# Residue by residue through a minibinder for a Methylocystis Dabb family protein

A loop tyrosine stood out at one edge of the site on this target, a Dabb family protein from Methylocystis. The structures and binding outcomes below were all computer predictions, with nothing measured.

Target sequence: MAPNQSSGSRVTHVILVSFYSHVSQAVREETLFNFRRLGDDCGGLGAGILFWRADWNLDQRKNYHLIAVSVFENEDALRSYVAHPKHKGFASDLSKIADWVVGDIAVGLPVVDR

Starting minibinder, 89 residues: GLPPEVRAEVRAMSPEERQALREVYHRLATAGYFLEPPTEEGLRLAAEARRSANGREGRFLAMLDRLTPAQRDALVAERNELDPEALYV

A model of the two together, with the target as the first chain:
């Protein structure tokens, strides 16, 4: 069993989104716009959201159309994001037009040799 | 709103069963099963769901087929209320 780090492990959070076939391109574009803003809407860096990107999947052959990647400073930051009203609202809206898969991995503290 | 008997069925499911129902719905909706007319791929996937080994996906499809589009939206809303931890993006 690995010991706890002093500040906890960062979490890399990955989402792949699959829209229902009837969802228009306009709604898909609006969804991406809102997804790109969601990190900041939930407090951004001050809330422990260290990285946030969302964009179209380059390879959509398996029907995953959007990908979002984010990094949280620790599990508490991720939990706060999940509880945030803006996240809840976005997720509720998304669930009506798409499904998604979630990946979370622990990212150790980086070692920067400079 | 959901028909009362469907709402009762959904509430009796475990969270795992509700997730499985949502996965059937998503797979069919993405393939175009609920379009007018349904796509060939949507029809093929529906046929596969009807043949599932334990019959569960066939029962989910039968439920979905009884619902209007608005009632399928209500089904999503019901699951969101019952399994809020699944709203994790």
């Amino acid at each position: 069993m690995a010991p706890n780090q002093s500040s906890g492990s960062r979490v890399t959070h990955v989402i792949l989104v699959s829209f229902y076939s009837h969802v228009s391109q306009a709604v898909r574009e609006e969804t991406l716009f809102n997804f790109r803003r969601l990190g900041d809407d939930c407090g951004g860096l001050g809330a422990g959201i260290l990285f946030w990107r969302a964009d179209w999947n380059l390879d959509q052959r398996k029907n995953y159309h959007l990908i979002a990647v984010s990094v949280f400073e620790n599990e508490d930051a991720l939990r706060s994001y999940v509880a945030h009203p803006k996240h809840k609202g976005f997720a509720s809206d998304l669930s009506k037009i798409a499904d998604w898969v979630v990946g979370d991995i622990a990212v150790g503290l980086p070692v920067v040799d400079r | 709103g959901l028909p009362p008997e469907v709402r009762a069925e959904v509430r009796a499911m475990s969270p795992e069963e509700r997730q499985a129902l949502r996965e059937v719905y998503h797979r069919l909706a993405t393939a175009g099963y609920f379009l007018e007319p349904p796509t060939e791929e949507g029809l093929r996937l529906a046929a596969e769901a009807r043949r599932s080994a334990n019959g569960r996906e066939g029962r989910f499809l039968a439920m979905l087929d009884r619902l209007t589009p608005a009632q399928r939206d209500a089904l999503v809303a019901e699951r969101n209320e019952l399994d809020p931890e699944a709203l994790y993006v």

That tyrosine was target Y20, and binder helix 2 initially met it with Y25, H26 and A29. From binder helix 5, V76 lay against target S95 and K96, and N80 hydrogen bonded to target S95. The binder's tail, L87 to V89, reached a largely hydrophobic pocket between the target's strands and helices. A script chose the replacements, and each mutant was compared with the parent, meaning the best design up to that point.

## A29L+V89Y

With A29L+V89Y, predicted binding was greatly diminished. Binder A29 had rested against target Y20, while binder V89 had sat among target I15, F35, F90, A91, L94 and W100. Either larger side chain could have overfilled its space, but the mutant had no reliable pose to show which.

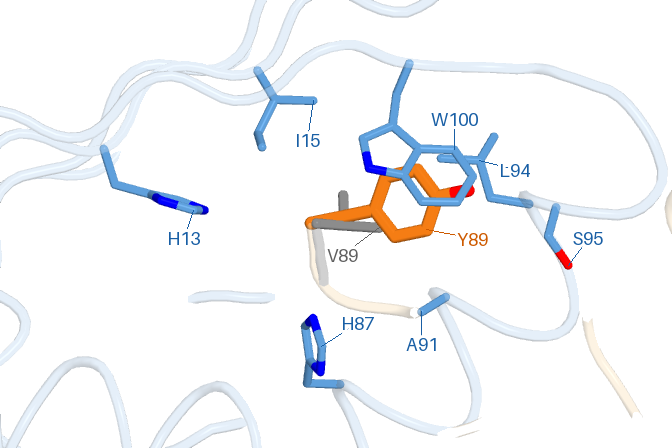
V89Y beside target I15, L94 and W100, with the old side chain gray, the new one orange and target residues blue. Only one of the repeated predictions is pictured each time, with dashes for its possible hydrogen bonds; only those that persist from model to model count as bonds in the text.

## L35Y+Y88Q

The L35Y+Y88Q mutant was predicted to bind far less avidly than the parent and could not be placed with confidence. Binder L35 had only grazed target S21 and H22, whereas binder Y88 had contacted target H13, V82 and V102 and hydrogen bonded to D104. Losing that ring seemed the likelier cause, although it was not isolated.

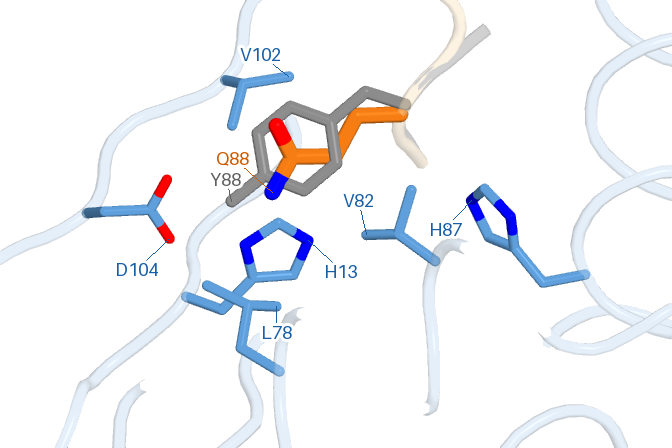
Y88Q with target H13, V82, V102 and D104.

## H26K

In the presence of H26K, modelled binding appeared essentially unaffected, and the parent stayed. The lysine gave up histidine's hydrogen bonds to target S18, kept contact with target Y20 and formed a salt bridge with target D99. Binder R22 meanwhile lost its own bridge to D99, so gains and losses may have cancelled.

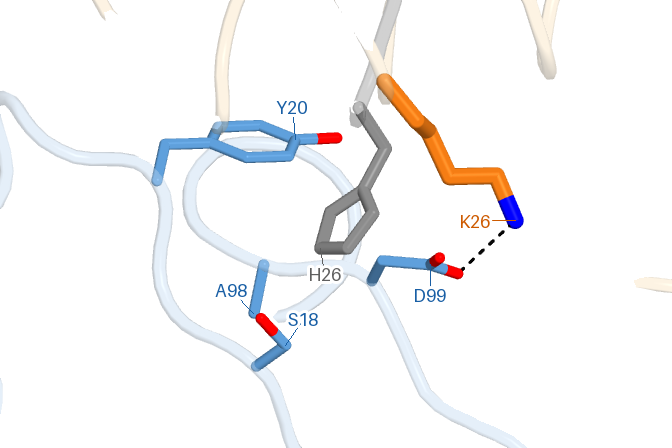
H26K with target S18, Y20 and D99.

## H26R

Carrying H26R, the binder was impaired in predicted binding relative to the parent. No dependable arrangement replaced the histidine's contacts with target S18, Y20 and D99. Since lysine had been tolerated, arginine's bulkier end group was a more plausible problem than its charge.

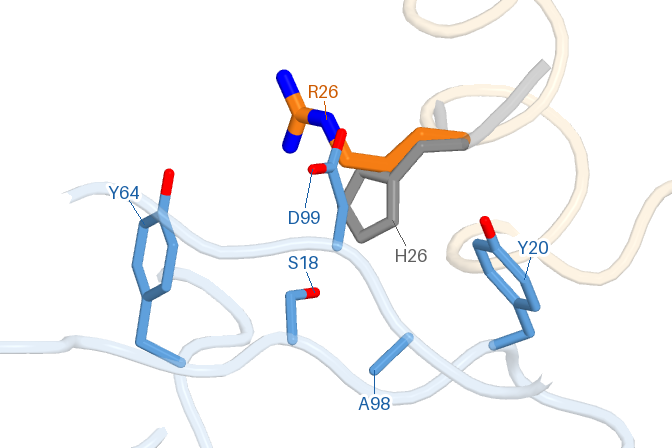
H26R near target S18, Y20, Y64 and D99.

## L35Q

L35Q appeared to improve computed binding, and this mutant became the parent. Where leucine had merely brushed target S21 and H22, glutamine hydrogen bonded to S21. An amide probably suited this polar loop better than a hydrocarbon did. Binder T30 also shifted its contact from target N63 to Y20.

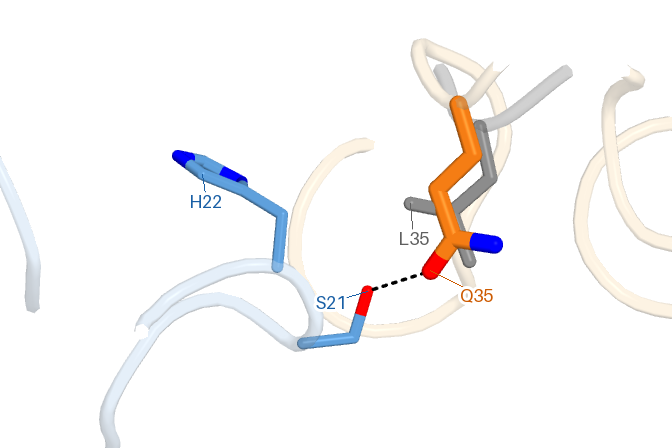
L35Q beside target S21 and H22.

## H26Y+A31V

Next came H26Y+A31V, which sharply diminished predicted binding. In the new parent, binder H26 lay against target Y20 and D99, and binder A31 scarcely reached target S21. A larger ring might have crowded Y20, but the uncertain complex left the two replacements inseparable.

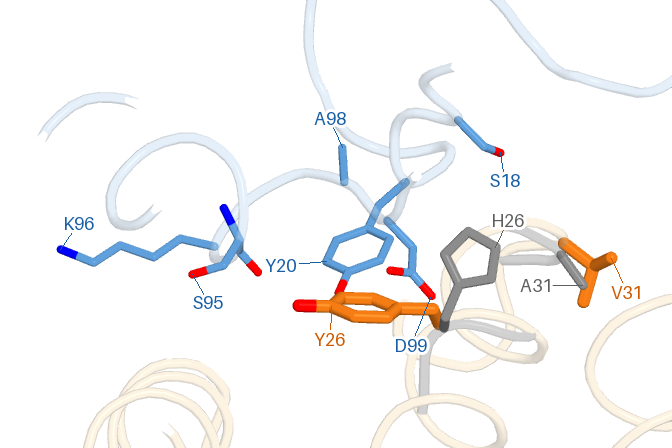
H26Y+A31V laid onto the parent's pose, near target S18, Y20 and D99.

## V76M

The V76M mutant was expected to bind much less avidly than the parent. Binder V76 had nestled against target S95 and K96, and methionine yielded no trustworthy pose. Valine's compact branch likely fitted a gap between the helices that was too tight for a longer chain.

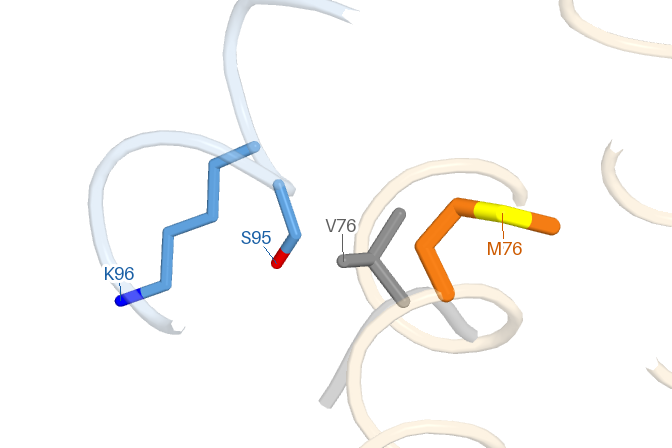
V76M with target S95 and K96.

## H26Q+A29T

With H26Q+A29T present, modelled binding appeared severely diminished, and the binder's placement became uncertain. Both original residues had touched target Y20, and the backbone of binder A29 had hydrogen bonded to target S21. Branched threonine may have obstructed that close approach, though glutamine could also have contributed.

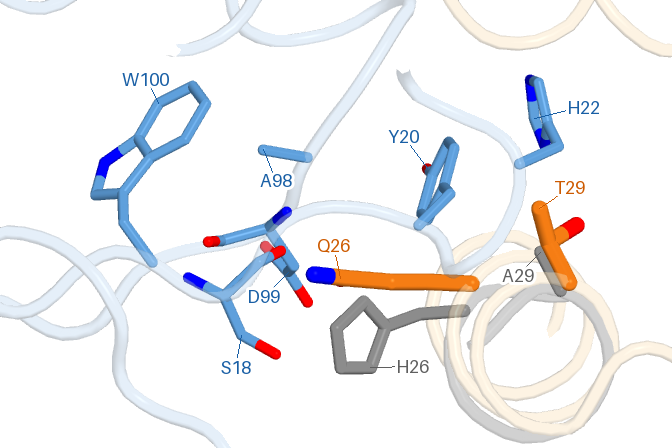
H26Q+A29T laid onto the parent's pose, near target S18, Y20, H22 and D99.

## H26R+D73E

Carrying H26R+D73E, the binder was heavily impaired in predicted binding and had no convincing pose. Binder H26 had contacted target Y20 and D99, while binder D73 had no consistent partner. Arginine had already been unfavorable alone in the starting design, but the glutamate's share remained unknown.

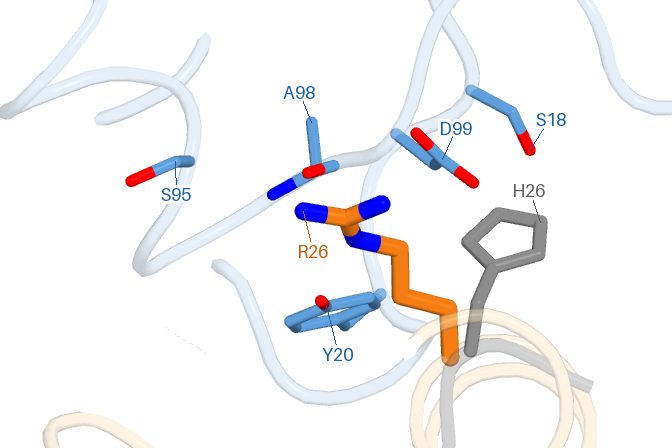
H26R laid onto the parent's pose, beside target S18, Y20 and D99.

## T30N

T30N appeared to impair computed binding. Binder T30 had leaned on target Y20, whereas asparagine only skimmed target S18, F19, S21, N63 and H65. The position seemed to need nonpolar surface against the ring, which threonine's methyl group could supply.

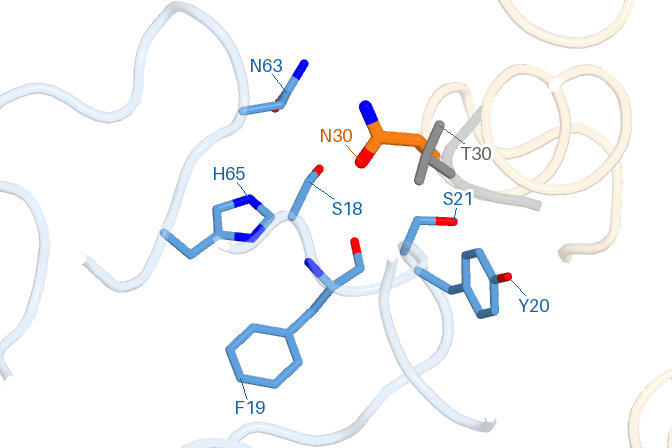
T30N among target S18, F19, Y20, S21, N63 and H65.

## R22F+A31E

When R22F+A31E was examined, predicted binding was enhanced, and both replacements were carried forward. Binder R22 had hydrogen bonded to the backbone of target S95 and A98 and paired with D99, while phenylalanine made no lasting contact. Binder E31 gained a hydrogen bond to target N63, where alanine had only grazed S21.

Binder H26 also gained hydrogen bonds to target Y20 and D99, and binder T30 reached target S18. Helix 2 may have settled more favorably, but neither replacement could be credited alone.

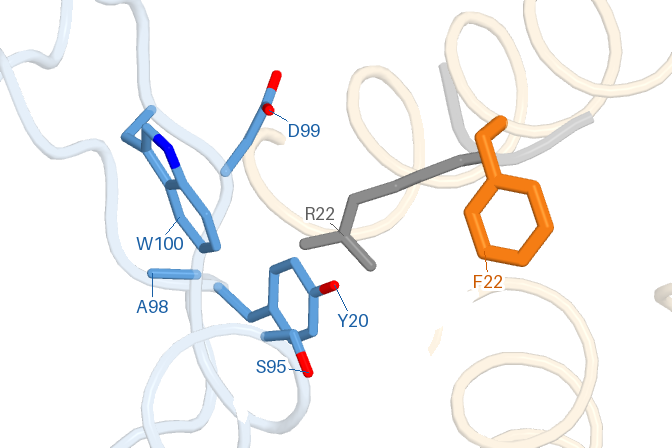
R22F with target Y20, S95, A98 and D99.

## E31A+N80D

The E31A+N80D mutant was predicted to bind far less avidly than the parent, with no reliable pose. Alanine could not keep binder E31's hydrogen bond to target N63. Aspartate put a charge where binder N80 had bonded to target S95 and removed a hydrogen bond donor. Either change could have mattered.

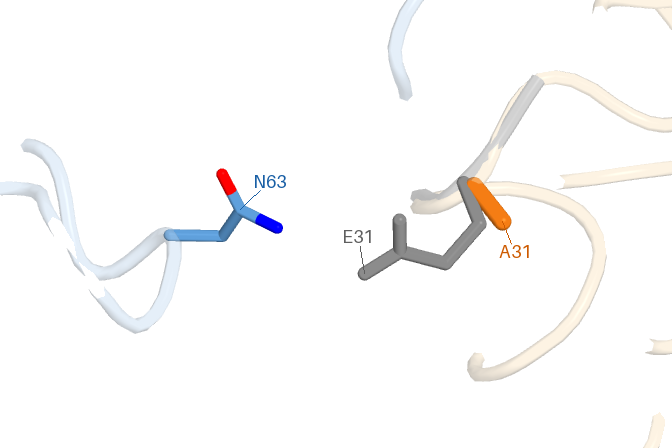
E31A laid onto the parent's pose, beside target N63.

## T30E+Y88Q

In the presence of T30E+Y88Q, computed binding appeared greatly diminished, and the complex was poorly defined. Glutamate brought charge to where binder T30 had met target S18 and Y20, and the tail again lost its ring against target H13, V82 and V102. Both mutants containing Y88Q fared badly, which implicated it without isolating it.

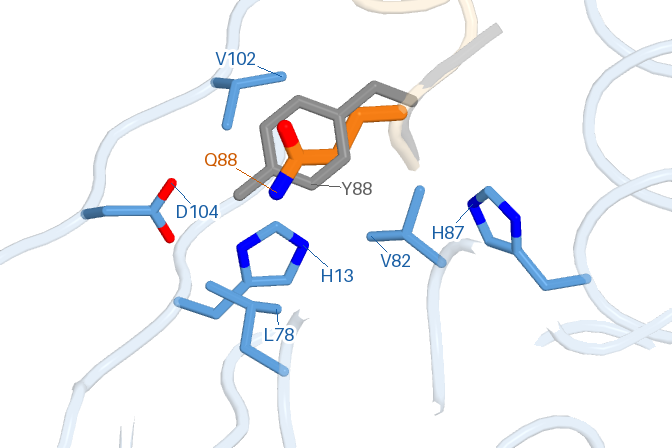
Y88Q near target H13, V82, H87, V102 and D104.

## H26K+T30L

Carrying H26K+T30L, the binder was greatly improved in predicted binding and became the parent. Binder K26 exchanged histidine's hydrogen bonds to target Y20 and D99 for a salt bridge with D99, still touching both. Binder L30 covered target S18 and Y20, as threonine had, but with a larger nonpolar group. Elsewhere, binder Q35 settled against target S21 and H22, binder D73 reached target K96, and binder E31 lost its bond to target N63.

H26K alone had been neutral earlier. Leucine may have supplied the gain, or lysine may have become useful once binder R22 no longer competed for target D99.

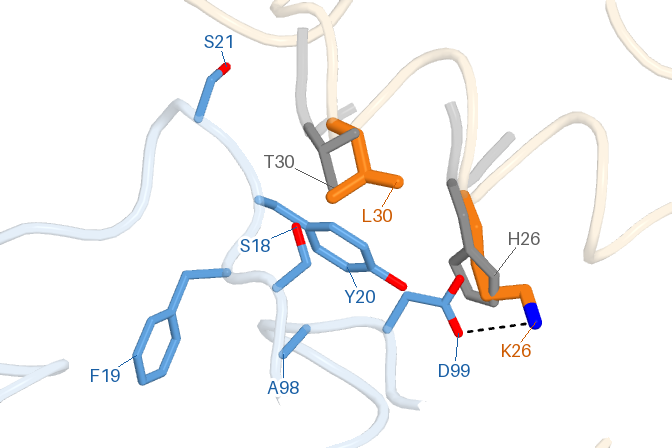
H26K+T30L with target S18, Y20 and D99.

## A29K

A29K appeared to impair modelled binding severely, leaving no credible pose. Binder A29 had sat against target Y20 with its backbone bonded to target S21. This single replacement was the clearest hint that such a close approach required a small side chain.

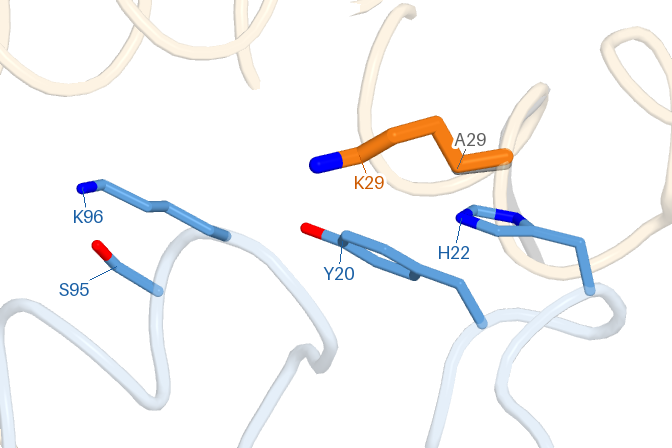
A29K laid onto the parent's pose, near target Y20 and H22.

## D73Q

With D73Q, predicted binding was strongly diminished, and the binder could not be reliably positioned. Binder D73 had lain against target K96, so neutralizing it may have removed an attraction. No salt bridge had been seen there, however, and that contact hardly explained so large a loss.

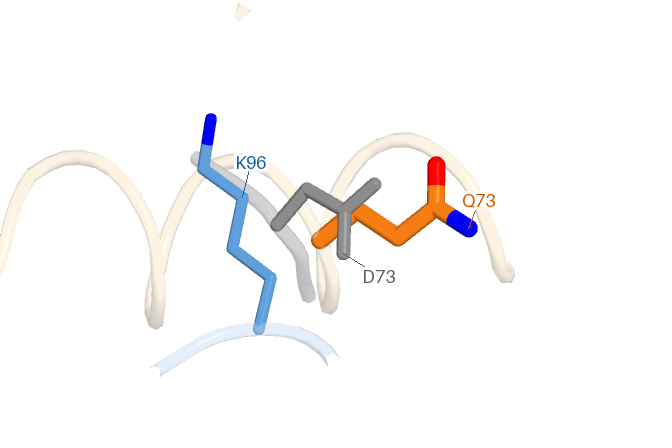
D73Q laid onto the parent's pose, beside target K96.

## L30Y+R79Y

The L30Y+R79Y mutant was expected to bind far less avidly than the parent. Binder L30 had fitted against target S18 and Y20, while binder R79 had hardly met target S95. A rigid ring may have been too much at position 30, but without a dependable pose or separate mutants, R79Y could not be cleared.

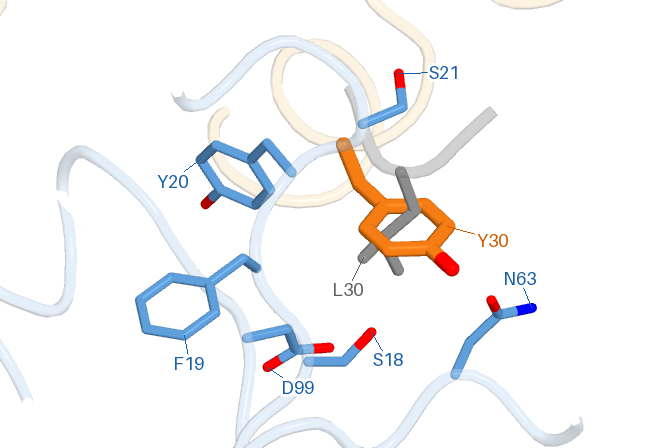
L30Y among target S18, F19, Y20 and N63.

## A29R+N80S

With A29R+N80S present, computed binding appeared drastically diminished, and no clear pose emerged. Arginine added bulk where binder A29 had approached target Y20 and S21, and serine may have been too short to keep binder N80's hydrogen bond to target S95. Their effects were not separated.

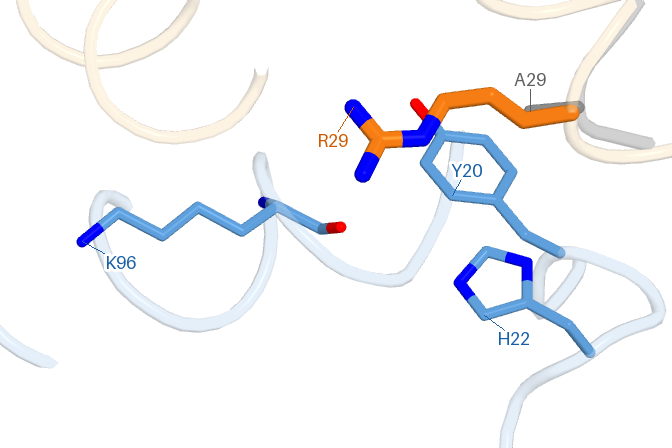
A29R laid onto the parent's pose, near target Y20, H22 and K96.

## Y25W

Carrying Y25W, the binder was greatly impaired in predicted binding relative to the parent. Binder Y25 had rested on target Y20, but tryptophan held no stable contact with the target. The wider indole probably could not occupy the same space.

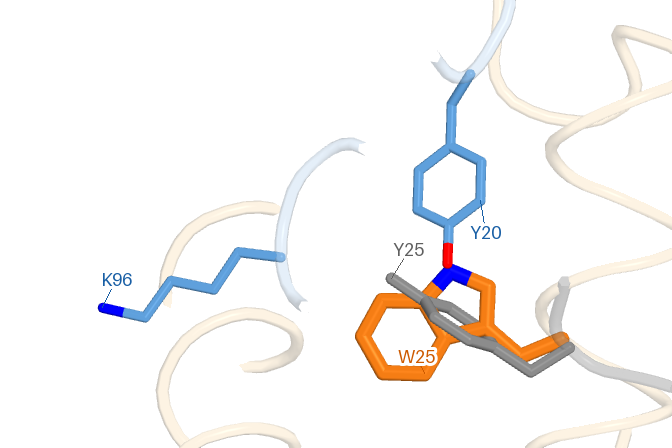
Y25W with target Y20 and K96.

## The resulting design and the target's preferences

The best design overall was the H26K+T30L mutant, which carried R22F+H26K+T30L+A31E+L35Q relative to the start. It was predicted to bind far better than the starting design, with a confidently modelled interface.

Final sequence: GLPPEVRAEVRAMSPEERQALFEVYKRLALEGYFQEPPTEEGLRLAAEARRSANGREGRFLAMLDRLTPAQRDALVAERNELDPEALYV

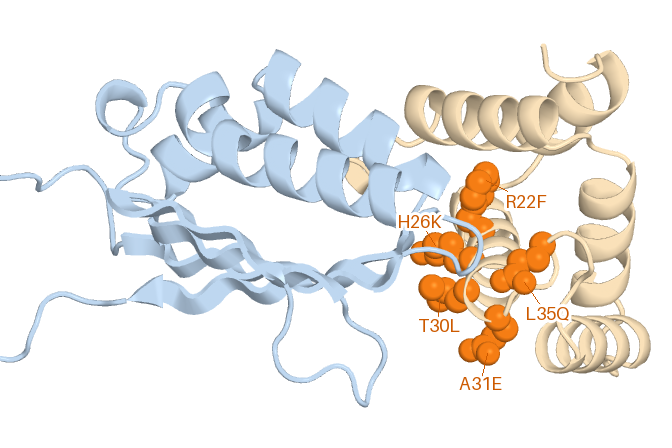
The whole final complex, with the target pale blue, the binder pale orange and side chains that differ from the start as orange spheres.

The predictions favored a close fit around target Y20, built from binder Y25, a small A29 and a nonpolar L30. Beside that cluster they favored polar partners, with binder Q35 bonding to target S21 and binder K26, in the company of F22 and L30, pairing with target D99. On binder helix 5, they favored keeping acidic D73, compact V76 and the N80 amide along target S95 and K96. In the binder's tail, aromatic Y88 and small hydrophobic V89 occupied the pocket, although neither was tested alone.

The main thing to avoid, by these predictions, was extra bulk at close contacts: tryptophan at binder position 25, arginine at 26, methionine at 76 and every larger residue tried at 29. Mutants with asparagine, glutamate or tyrosine at binder position 30 also lost ground, as did the one that removed the charge at 73.